The target is the sporulation protein Spo0E from Paenibacillus.

Target sequence: MLLVPGSFDLQSSISLEIEKLRERLVSLGIRFGLMHPEVQECSRQLDELLLQYYEIVRHHKNNPS

Starting binder sequence: SVEEIKRKIRENIEELKEIIREKLLENPPPPVFGELTVIATLAKEVGLFDEVAEEFKELLRENYGSEKYLEIAEALFERIRNR

Modelled complex:
């Protein structure tokens, strides 16, 4: 069974972005405080990526190809 | 001083708890994984990680009807714990 090419690359790409956003969020939060607009925006972006990553990982786990 | 830094970190943790509680009252409640990332990272710095992680898992369990968000939060805490 062949993997869908874009879905495998997408999982790795999102995981890398998650790690970059985590580092940025902690750095910004320490420097500017949690209520700063850039910190809140970074937090929202991380939320979205974690939800996407979770769905990709669940799908591959349940339907390994 | 180290004591002043730790005190500010504990204050930030309490502020984060209030932010998260307020967001969980929205309809529908938004994800709060960014806030959990920051609070767990800060808690680790002051030796409070396990207490904070357990407190927030219970809070999420009480306020979300979806096991998906709890599963994501648990995975997130384990990533932070292991760094």
């Amino acid at each position: 069974m062949l993997l869908v090419p874009g879905s495998f690359d997408l999982q790795s790409s999102i995981s890398l972005e998650i790690e970059k956003l985590r580092e940025r969020l902690v750095s910004l939060g320490i420097r500017f405080g949690l209520m700063h607009p850039e910190v809140q925006e970074c937090s929202r972006q991380l939320d979205e990526l974690l939800l996407q990553y979770y769905e990709i990982v669940r799908h591959h786990k349940n339907n390994p190809s | 001083s180290v004591e002043e830094i730790k005190r500010k970190i504990r204050e930030n943790i309490e502020e984060l708890k209030e932010i998260i509680r307020e967001k969980l009252l929205e309809n529908p409640p938004p994800p709060v994984f960014g806030e959990l990332t920051v609070i767990a990272t800060l808690a680790k710095e002051v030796g409070l990680f396990d207490e904070v992680a357990e407190e927030f898992k219970e809070l999420l369990r009480e306020n979300y009807g979806s096991e998906k968000y709890l599963e994501i939060a648990e995975a997130l805490f384990e990533r932070i714990r292991n760094r």

Nothing was measured in the lab, so every structure and every effect described here is a computed prediction.

## Variant 1: P31Q and F33E

This pair of binder substitutions was computed to be unfavorable, and the starting design remained the parent, the best design so far. Loop residue P31 had rested against target D47. F33, in helix 2, had lain across target D47, L50 and L51, with a backbone hydrogen bond to D47. The variant could not be placed reliably on the target. A carboxylate seems ill-suited to two leucines and an aspartate, although P31Q may share the blame.

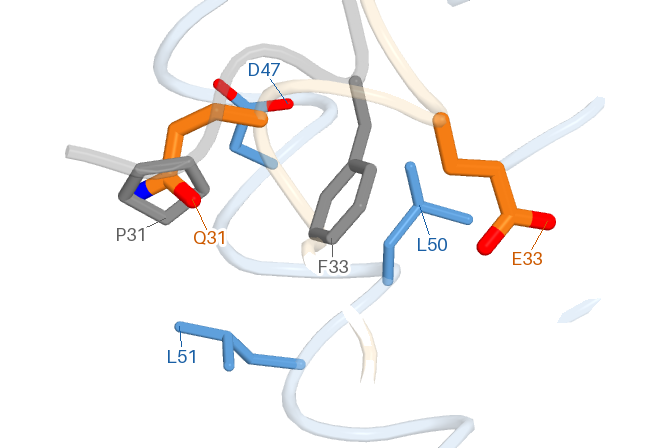
F33E and P31Q beside target D47, L50 and L51, with old side chains in gray, new ones in orange and target residues in blue. Only one of the repeated predictions is pictured each time, with dashes for its possible hydrogen bonds; only those that persist from model to model count as bonds in the text.

## Variant 2: Y69H and E71D

The predicted effect of these two helix 4 substitutions was positive, and both were carried forward. H69 gave up the tyrosine's contact with target L51, while the shorter D71 still touched and hydrogen-bonded to target Y54. Elsewhere, binder E35 gained a hydrogen bond to target Q40 and no longer sat close to the like-charged target D47. That adjustment may have helped, but neither substitution can be credited alone.

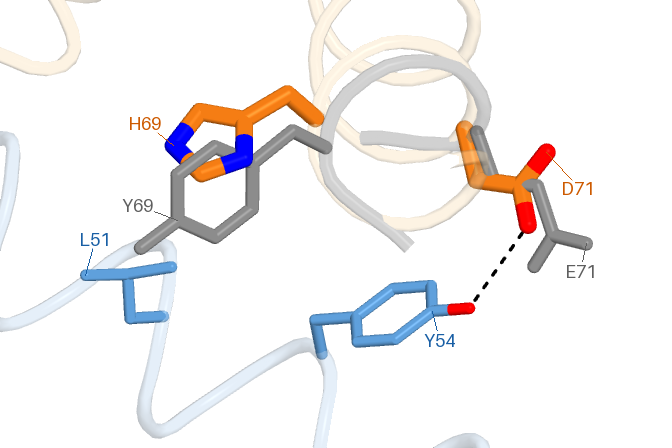
E71D and Y69H, shown with target L51 and Y54.

## Variant 3: P31V and E35P

Together, P31V and E35P were computed to be unfavorable. V31 leaned on target S43 and R44 instead of D47. In helix 2, P35 kept the glutamate's contact with target L34 but lost its hydrogen bonds to Q40 and S43. Binder K23 also let go of target Q40, and binder F33 of target L51. Proline lacks an amide hydrogen and restricts the backbone, so moving it from the loop into a helix may have distorted this segment.

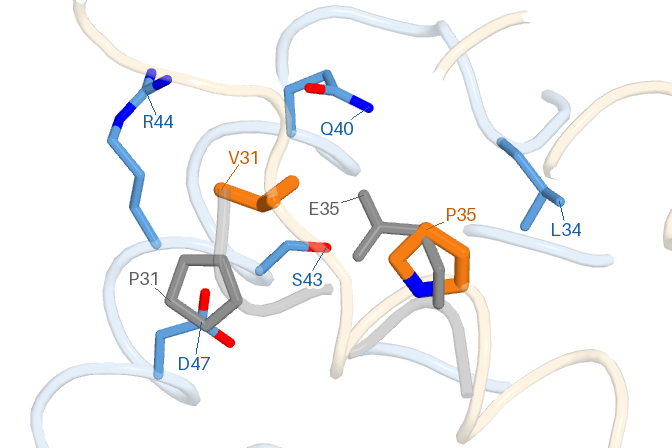
E35P and P31V among target L34, Q40, S43, R44 and D47.

## Variant 4: P31R

On its own, P31R had a strongly negative predicted effect. The proline's contact with target D47 gave way to a complex with no dependable arrangement. An arginine might have been expected to pair with that aspartate, but the result suggests that a compact residue that stiffens the loop mattered more than complementary charge.

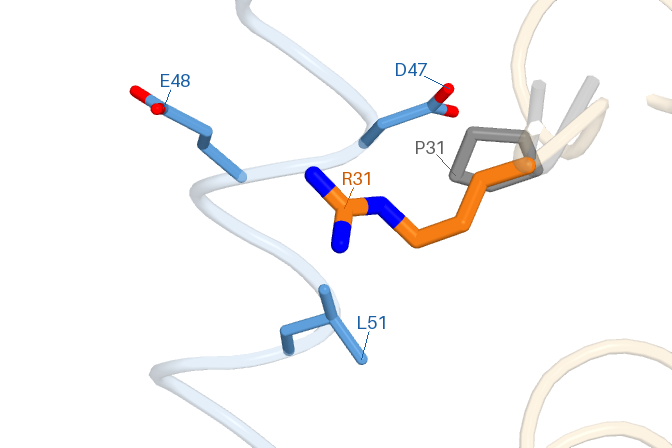
P31R, shown with target D47, E48 and L51.

## Variant 5: E35L

E35L was computed to be favorable and became part of the parent. Leucine gave up the hydrogen bonds to target Q40 and S43, but lay against L34 and S43. Nearby, binder N12 reached target L34, binder E15 reached target M35, and binder P31 shifted from target D47 to S43. The binder's K23 lost its bond to target Q40, and its F33 lost target L51. In this setting, closer nonpolar contact around the target's L34–M35 loop apparently outweighed those losses.

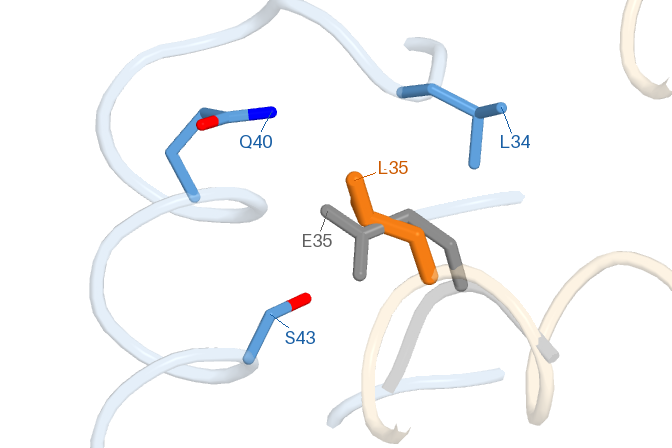
E35L next to target L34, Q40 and S43.

## Variant 6: N12L and D71H

The combination had a positive predicted effect, and both substitutions were kept. L12, in helix 1, touched target L34 as the asparagine had, but with a hydrocarbon side chain better matched to a leucine. H71 maintained the contact with target Y54, now ring against ring. Binder K8 and E15 gained hydrogen bonds to the backbone of target I30 and L34, respectively, although binder I39 lost touch with L34. Either substitution could have supplied the benefit.

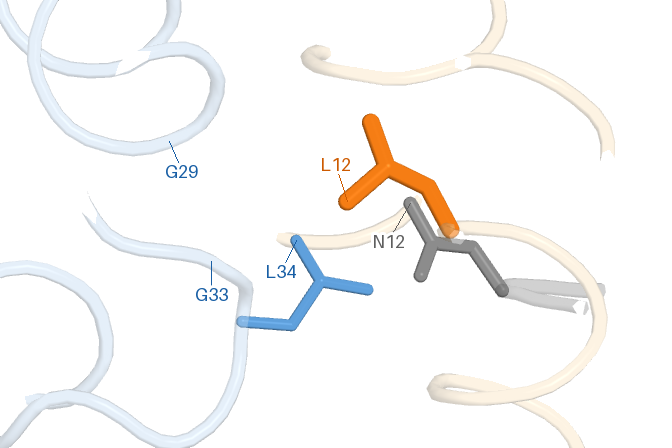
N12L beside target G29, G33 and L34.

## Variant 7: K8L and T37I

These substitutions were computed to be highly unfavorable. In helix 1, L8 still touched target I30 but could not reproduce the lysine's hydrogen bond to its backbone. In helix 2, I37 met target R22 and L46, just as threonine had. Binder R79 and I80 lost their contacts with target I18 and R22, respectively. The missing bond could account for the result, as could extra bulk at position 37 nudging helix 4 away.

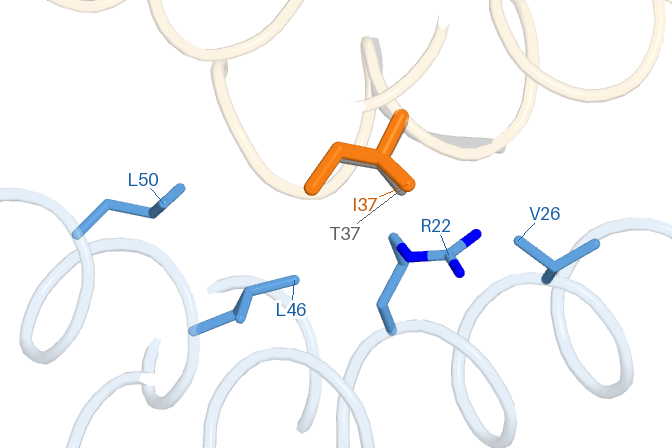
T37I among target R22, V26, L46 and L50.

## Variant 8: A75K

The predicted effect of A75K, in helix 4, was negative. Neither alanine nor lysine made a persistent contact with the target, so the interface contacts do not explain the result.

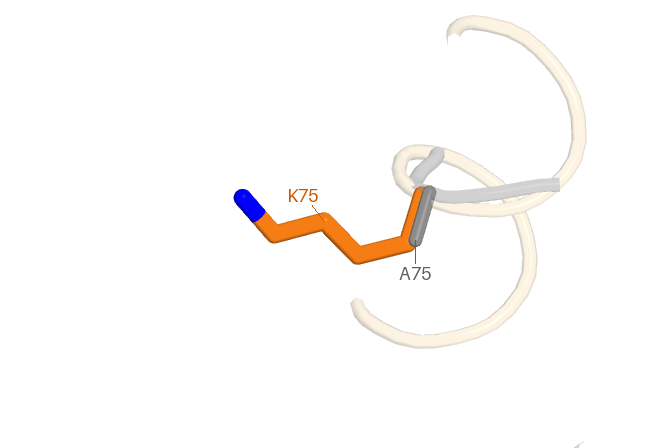
A75K, with no target residue near enough to be drawn.

## Variant 9: P31Q and R79N

This pairing was computed to be strongly unfavorable. In the parent, P31 nestled against target Q40, S43 and R44, with a backbone hydrogen bond to S43. R79, in helix 4, lay along target I18, E19 and R22, hydrogen-bonding to S15 and forming a salt bridge with E19. The variant had no well-defined binding mode. Asparagine has neither arginine's reach nor its charge, but the loop substitution could also have been responsible.

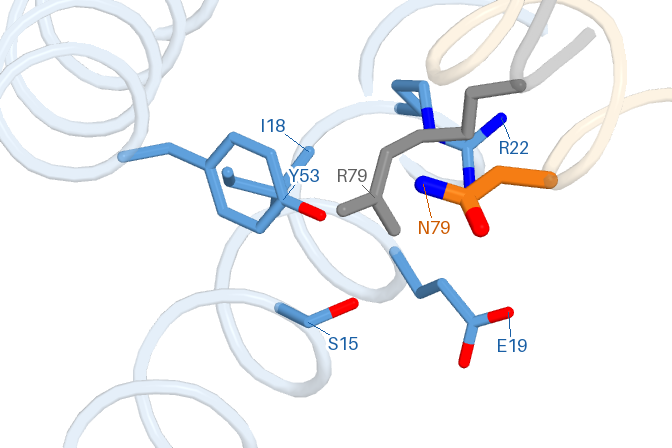
R79N, shown with target S15, I18, E19, R22 and Y53.

## Variant 10: E15F and P31Q

Combining E15F with P31Q had a large negative predicted effect. E15, in helix 1, had touched target L34 and M35 and hydrogen-bonded to the backbone of both, which a phenyl ring cannot do. Once again the binder's position on the target was uncertain. That was true of all three variants containing P31Q, which casts suspicion on the glutamine and leaves the cost of E15F unknown.

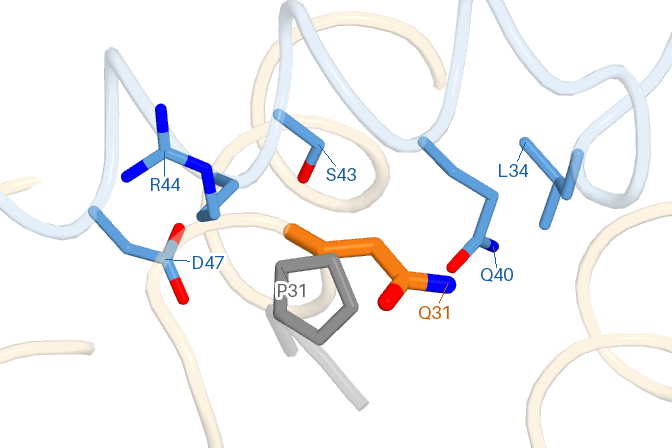
P31Q near target L34, Q40, S43, R44 and D47, with the variant laid onto the earlier design's pose.

## Variant 11: K8N and L16F

These two helix 1 substitutions were computed to be very unfavorable. N8 lost both the lysine's contact with target I30 and its hydrogen bond to that residue's backbone. F16, like the leucine before it, only grazed target L34. Binder E15 lost its bond to the L34 backbone, binder I19 drew away from L34, and binder R79 no longer lay against target E19. Asparagine was probably too short, though the larger phenylalanine may also have displaced the helix.

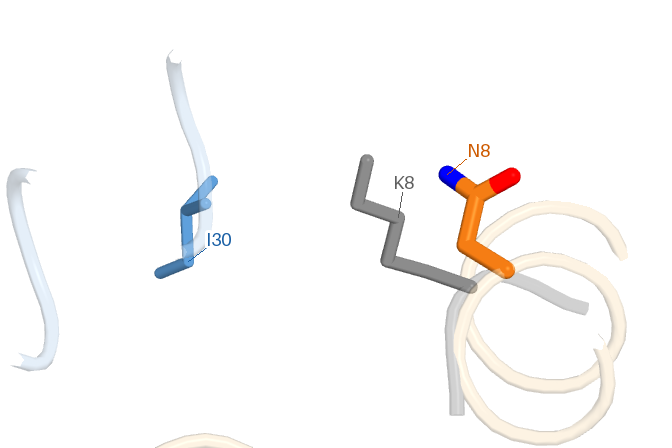
K8N beside target I30.

## Variant 12: E15D and P31A

The predicted effect of E15D with P31A was sharply negative. D15 still touched target L34 and M35 but, being one methylene shorter, bonded to neither backbone. A31 left target Q40, stayed against S43 and R44, and made backbone hydrogen bonds to S43 and D47. Binder I39 regained target L34, while binder T37 lost target L46. Shorter reach at position 15 and a looser loop at position 31 are both plausible causes.

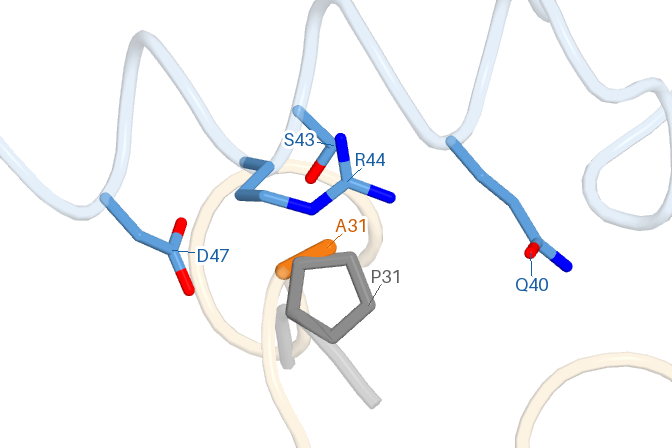
P31A among target Q40, S43, R44 and D47.

## Variant 13: V32R and R79H

This variant was computed to be much less favorable than the parent. In the loop, R32 merely brushed target D47, where valine had made a backbone hydrogen bond, and neighboring P31 came away from target Q40 and S43. H79 touched and hydrogen-bonded to target E19, but lost the salt bridge and the contacts with S15, I18 and R22. Two separate parts of the interface had thinned, and either could have mattered.

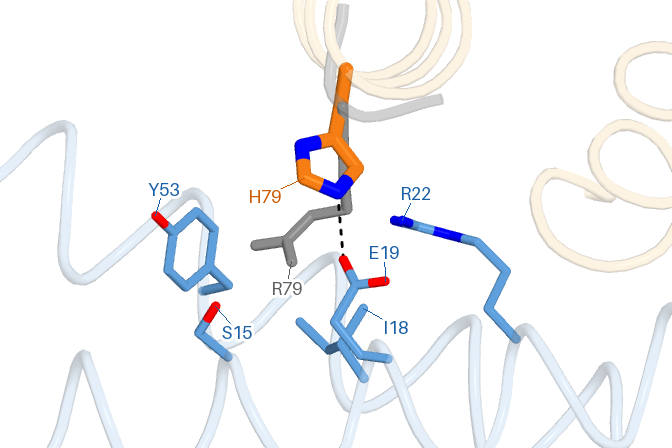
R79H, shown with target S15, I18, E19, R22 and Y53.

## Variant 14: P31F and I72W

Introducing these two aromatic residues had a strongly negative predicted effect. F31 made backbone hydrogen bonds to target S43 and D47, but of the three residues the proline had rested on, it kept only R44. W72, in helix 4, touched target L51 and Y54 as isoleucine had. Binder F33 lost target L50 and its backbone bond to target D47, and binder G34 lost its backbone bond to target S43. One or both rings may have pushed the start of helix 2 out of place.

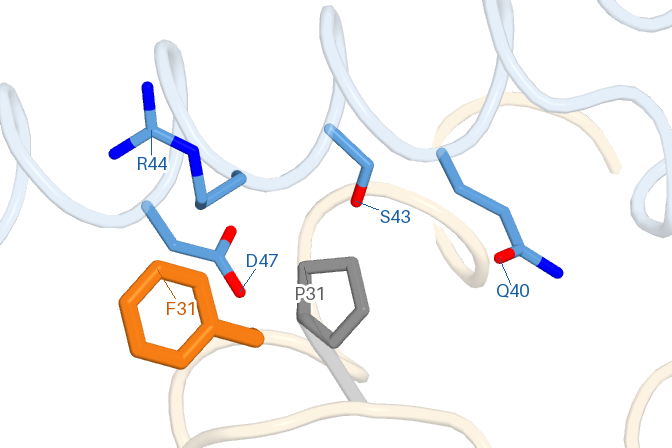
P31F next to target Q40, S43, R44 and D47.

## Variant 15: E15Q

E15Q was computed to be essentially neutral, and the parent kept its glutamate. Q15 retained the contact and backbone hydrogen bond with target L34 but lost both with M35. Farther away, binder R79 came close to the like-charged target R22. Since glutamine matches glutamate in length, reaching the L34 backbone with a polar group appeared to matter more than carrying a charge.

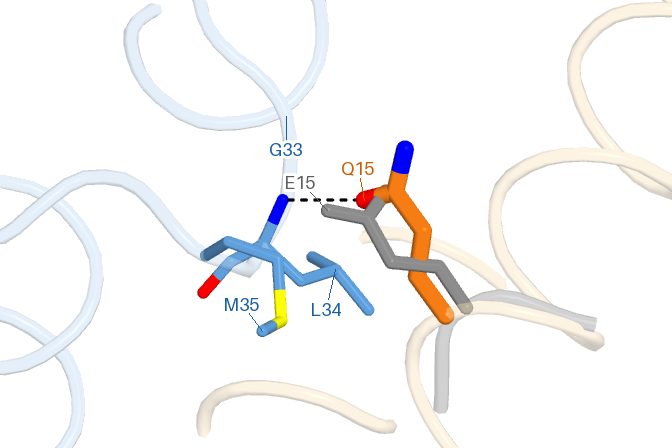
E15Q beside target G33, L34 and M35.

## Variant 16: R79E

The charge reversal R79E was by itself computed to be highly unfavorable. E79 made no lasting contact with the target, forfeiting the salt bridge to E19, the hydrogen bond to S15 and the contacts with I18 and R22. Binder I80 also lost target R22, and binder P31 lost target Q40. Repulsion from target E19 probably compounded the loss of the long cationic side chain.

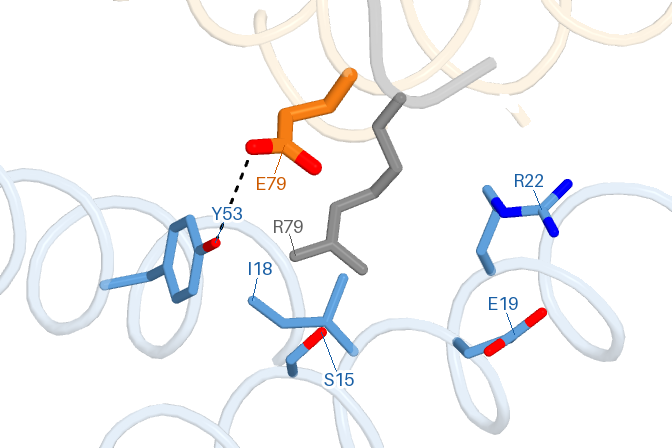
R79E among target S15, I18, E19, R22 and Y53.

## Variant 17: E15A and R79H

For E15A with R79H, the predicted effect was large and negative. A15 made only glancing contact with target L34 and had no polar group to bond to the loop's backbone. H79 was left with just a hydrogen bond to target E19. Shorter and mostly uncharged, histidine again appeared a poor stand-in for arginine, although it was never tested alone.

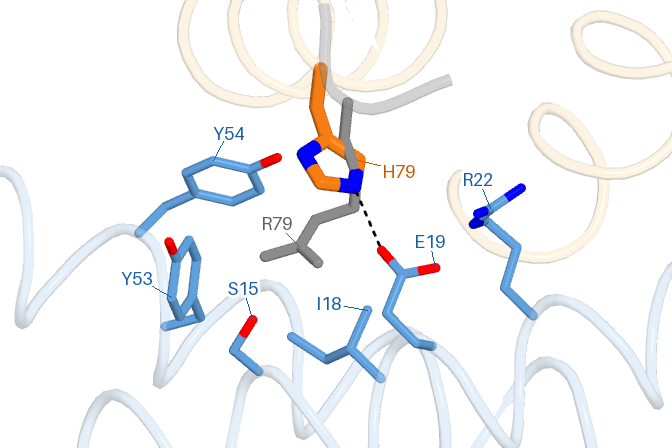
R79H, shown with target S15, I18, E19, R22, Y53 and Y54.

## Variant 18: E15H and L35T

E15H and L35T together were computed to be very unfavorable. H15 touched only target M35 and lost both hydrogen bonds to the target backbone. T35 kept target L34 but lost the leucine's contact and backbone bond with S43. Binder K8 released target I30, and binder I19 released target L34. A new contact between binder I72 and target L50, and a salt bridge between binder R83 and target E23, evidently did not make up for helix 1's looser hold.

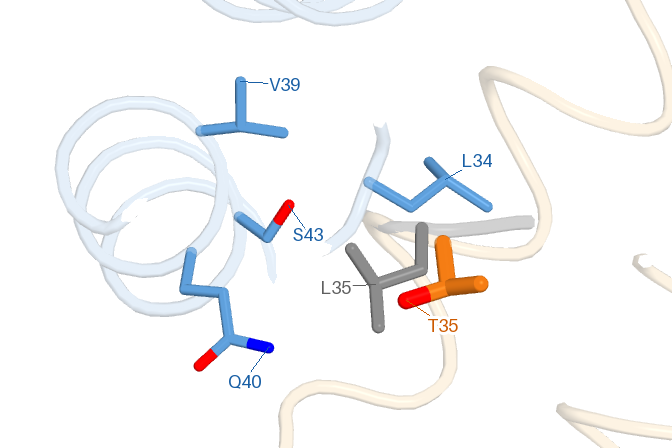
L35T next to target L34, V39, Q40 and S43.

## Variant 19: L35E and L48I

The predicted effect of this pair was positive, and both substitutions were adopted. The restored E35 kept the contact with target L34 and the backbone bond to S43, and added hydrogen bonds to Q40 and S43, despite lying near the like-charged D47. Binder P31 moved back to target D47, and binder I39 regained target L34. Position 48, in helix 3, had no stable target contact before or after.

Leucine had been preferred at position 35 in variant 5, so the better residue there may depend on its surroundings, which now included L12 and H71. An indirect benefit from L48I is also possible.

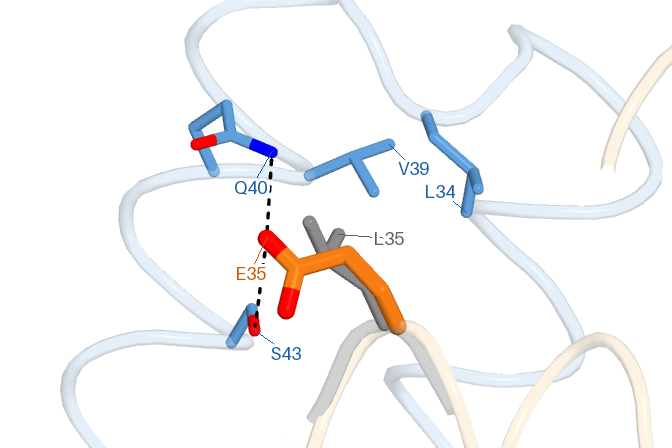
L35E beside target L34, V39, Q40 and S43.

## The resulting design

Variant 19 was the best design of the run, with a confidently modelled interface and a far more favorable prediction than the starting binder. It differed from the start by N12L, L48I, Y69H and E71H, position 35 having returned to glutamate.

Final binder sequence: SVEEIKRKIRELIEELKEIIREKLLENPPPPVFGELTVIATLAKEVGIFDEVAEEFKELLRENYGSEKHLHIAEALFERIRNR

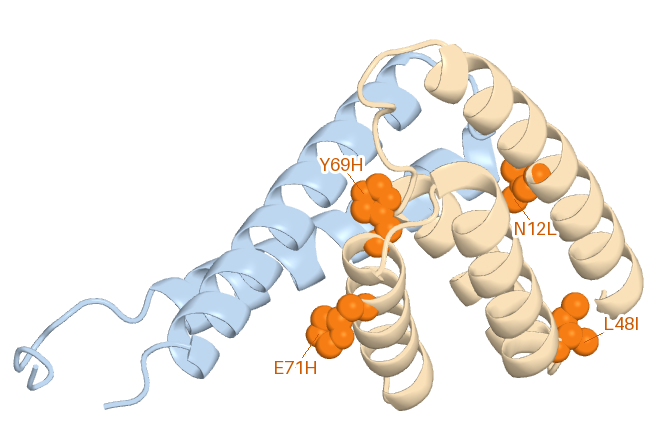
The whole final complex, with the target in pale blue, the binder in pale orange and side chains that differ from the start as orange spheres.

## What Spo0E wants from a binder

Around the target's L34–M35 loop, the predictions favor nonpolar contact combined with hydrogen bonds to exposed backbone. Binder L12, I19, V38 and I39 supplied the nonpolar surface, while K8 and E15 reached the backbone of target I30 and L34. Glutamine served about as well at position 15. Other replacements at 8 and 15 fared badly, though always alongside a second substitution.

Along target Q40 to L50, they favor proline at binder position 31, followed by F33 against target L50 and backbone bonds from F33 and G34 to target D47. Position 35 accommodated either leucine or glutamate, depending on context, whereas the variants with proline or threonine there were unfavorable.

On helix 4, they favor a long, positively charged side chain at position 79, facing target S15, I18 and E19. Binder K68, H71 and I72 gathered around target Y54, with K68 also pairing with target E55.

The predictions argue most clearly against disturbing P31 or R79, since every variant that changed either was unfavorable and substitutions at each were very costly alone. They also discourage lysine at position 75, and give no support to added bulk at positions 16, 37 or 72, although those changes were tested only in pairs.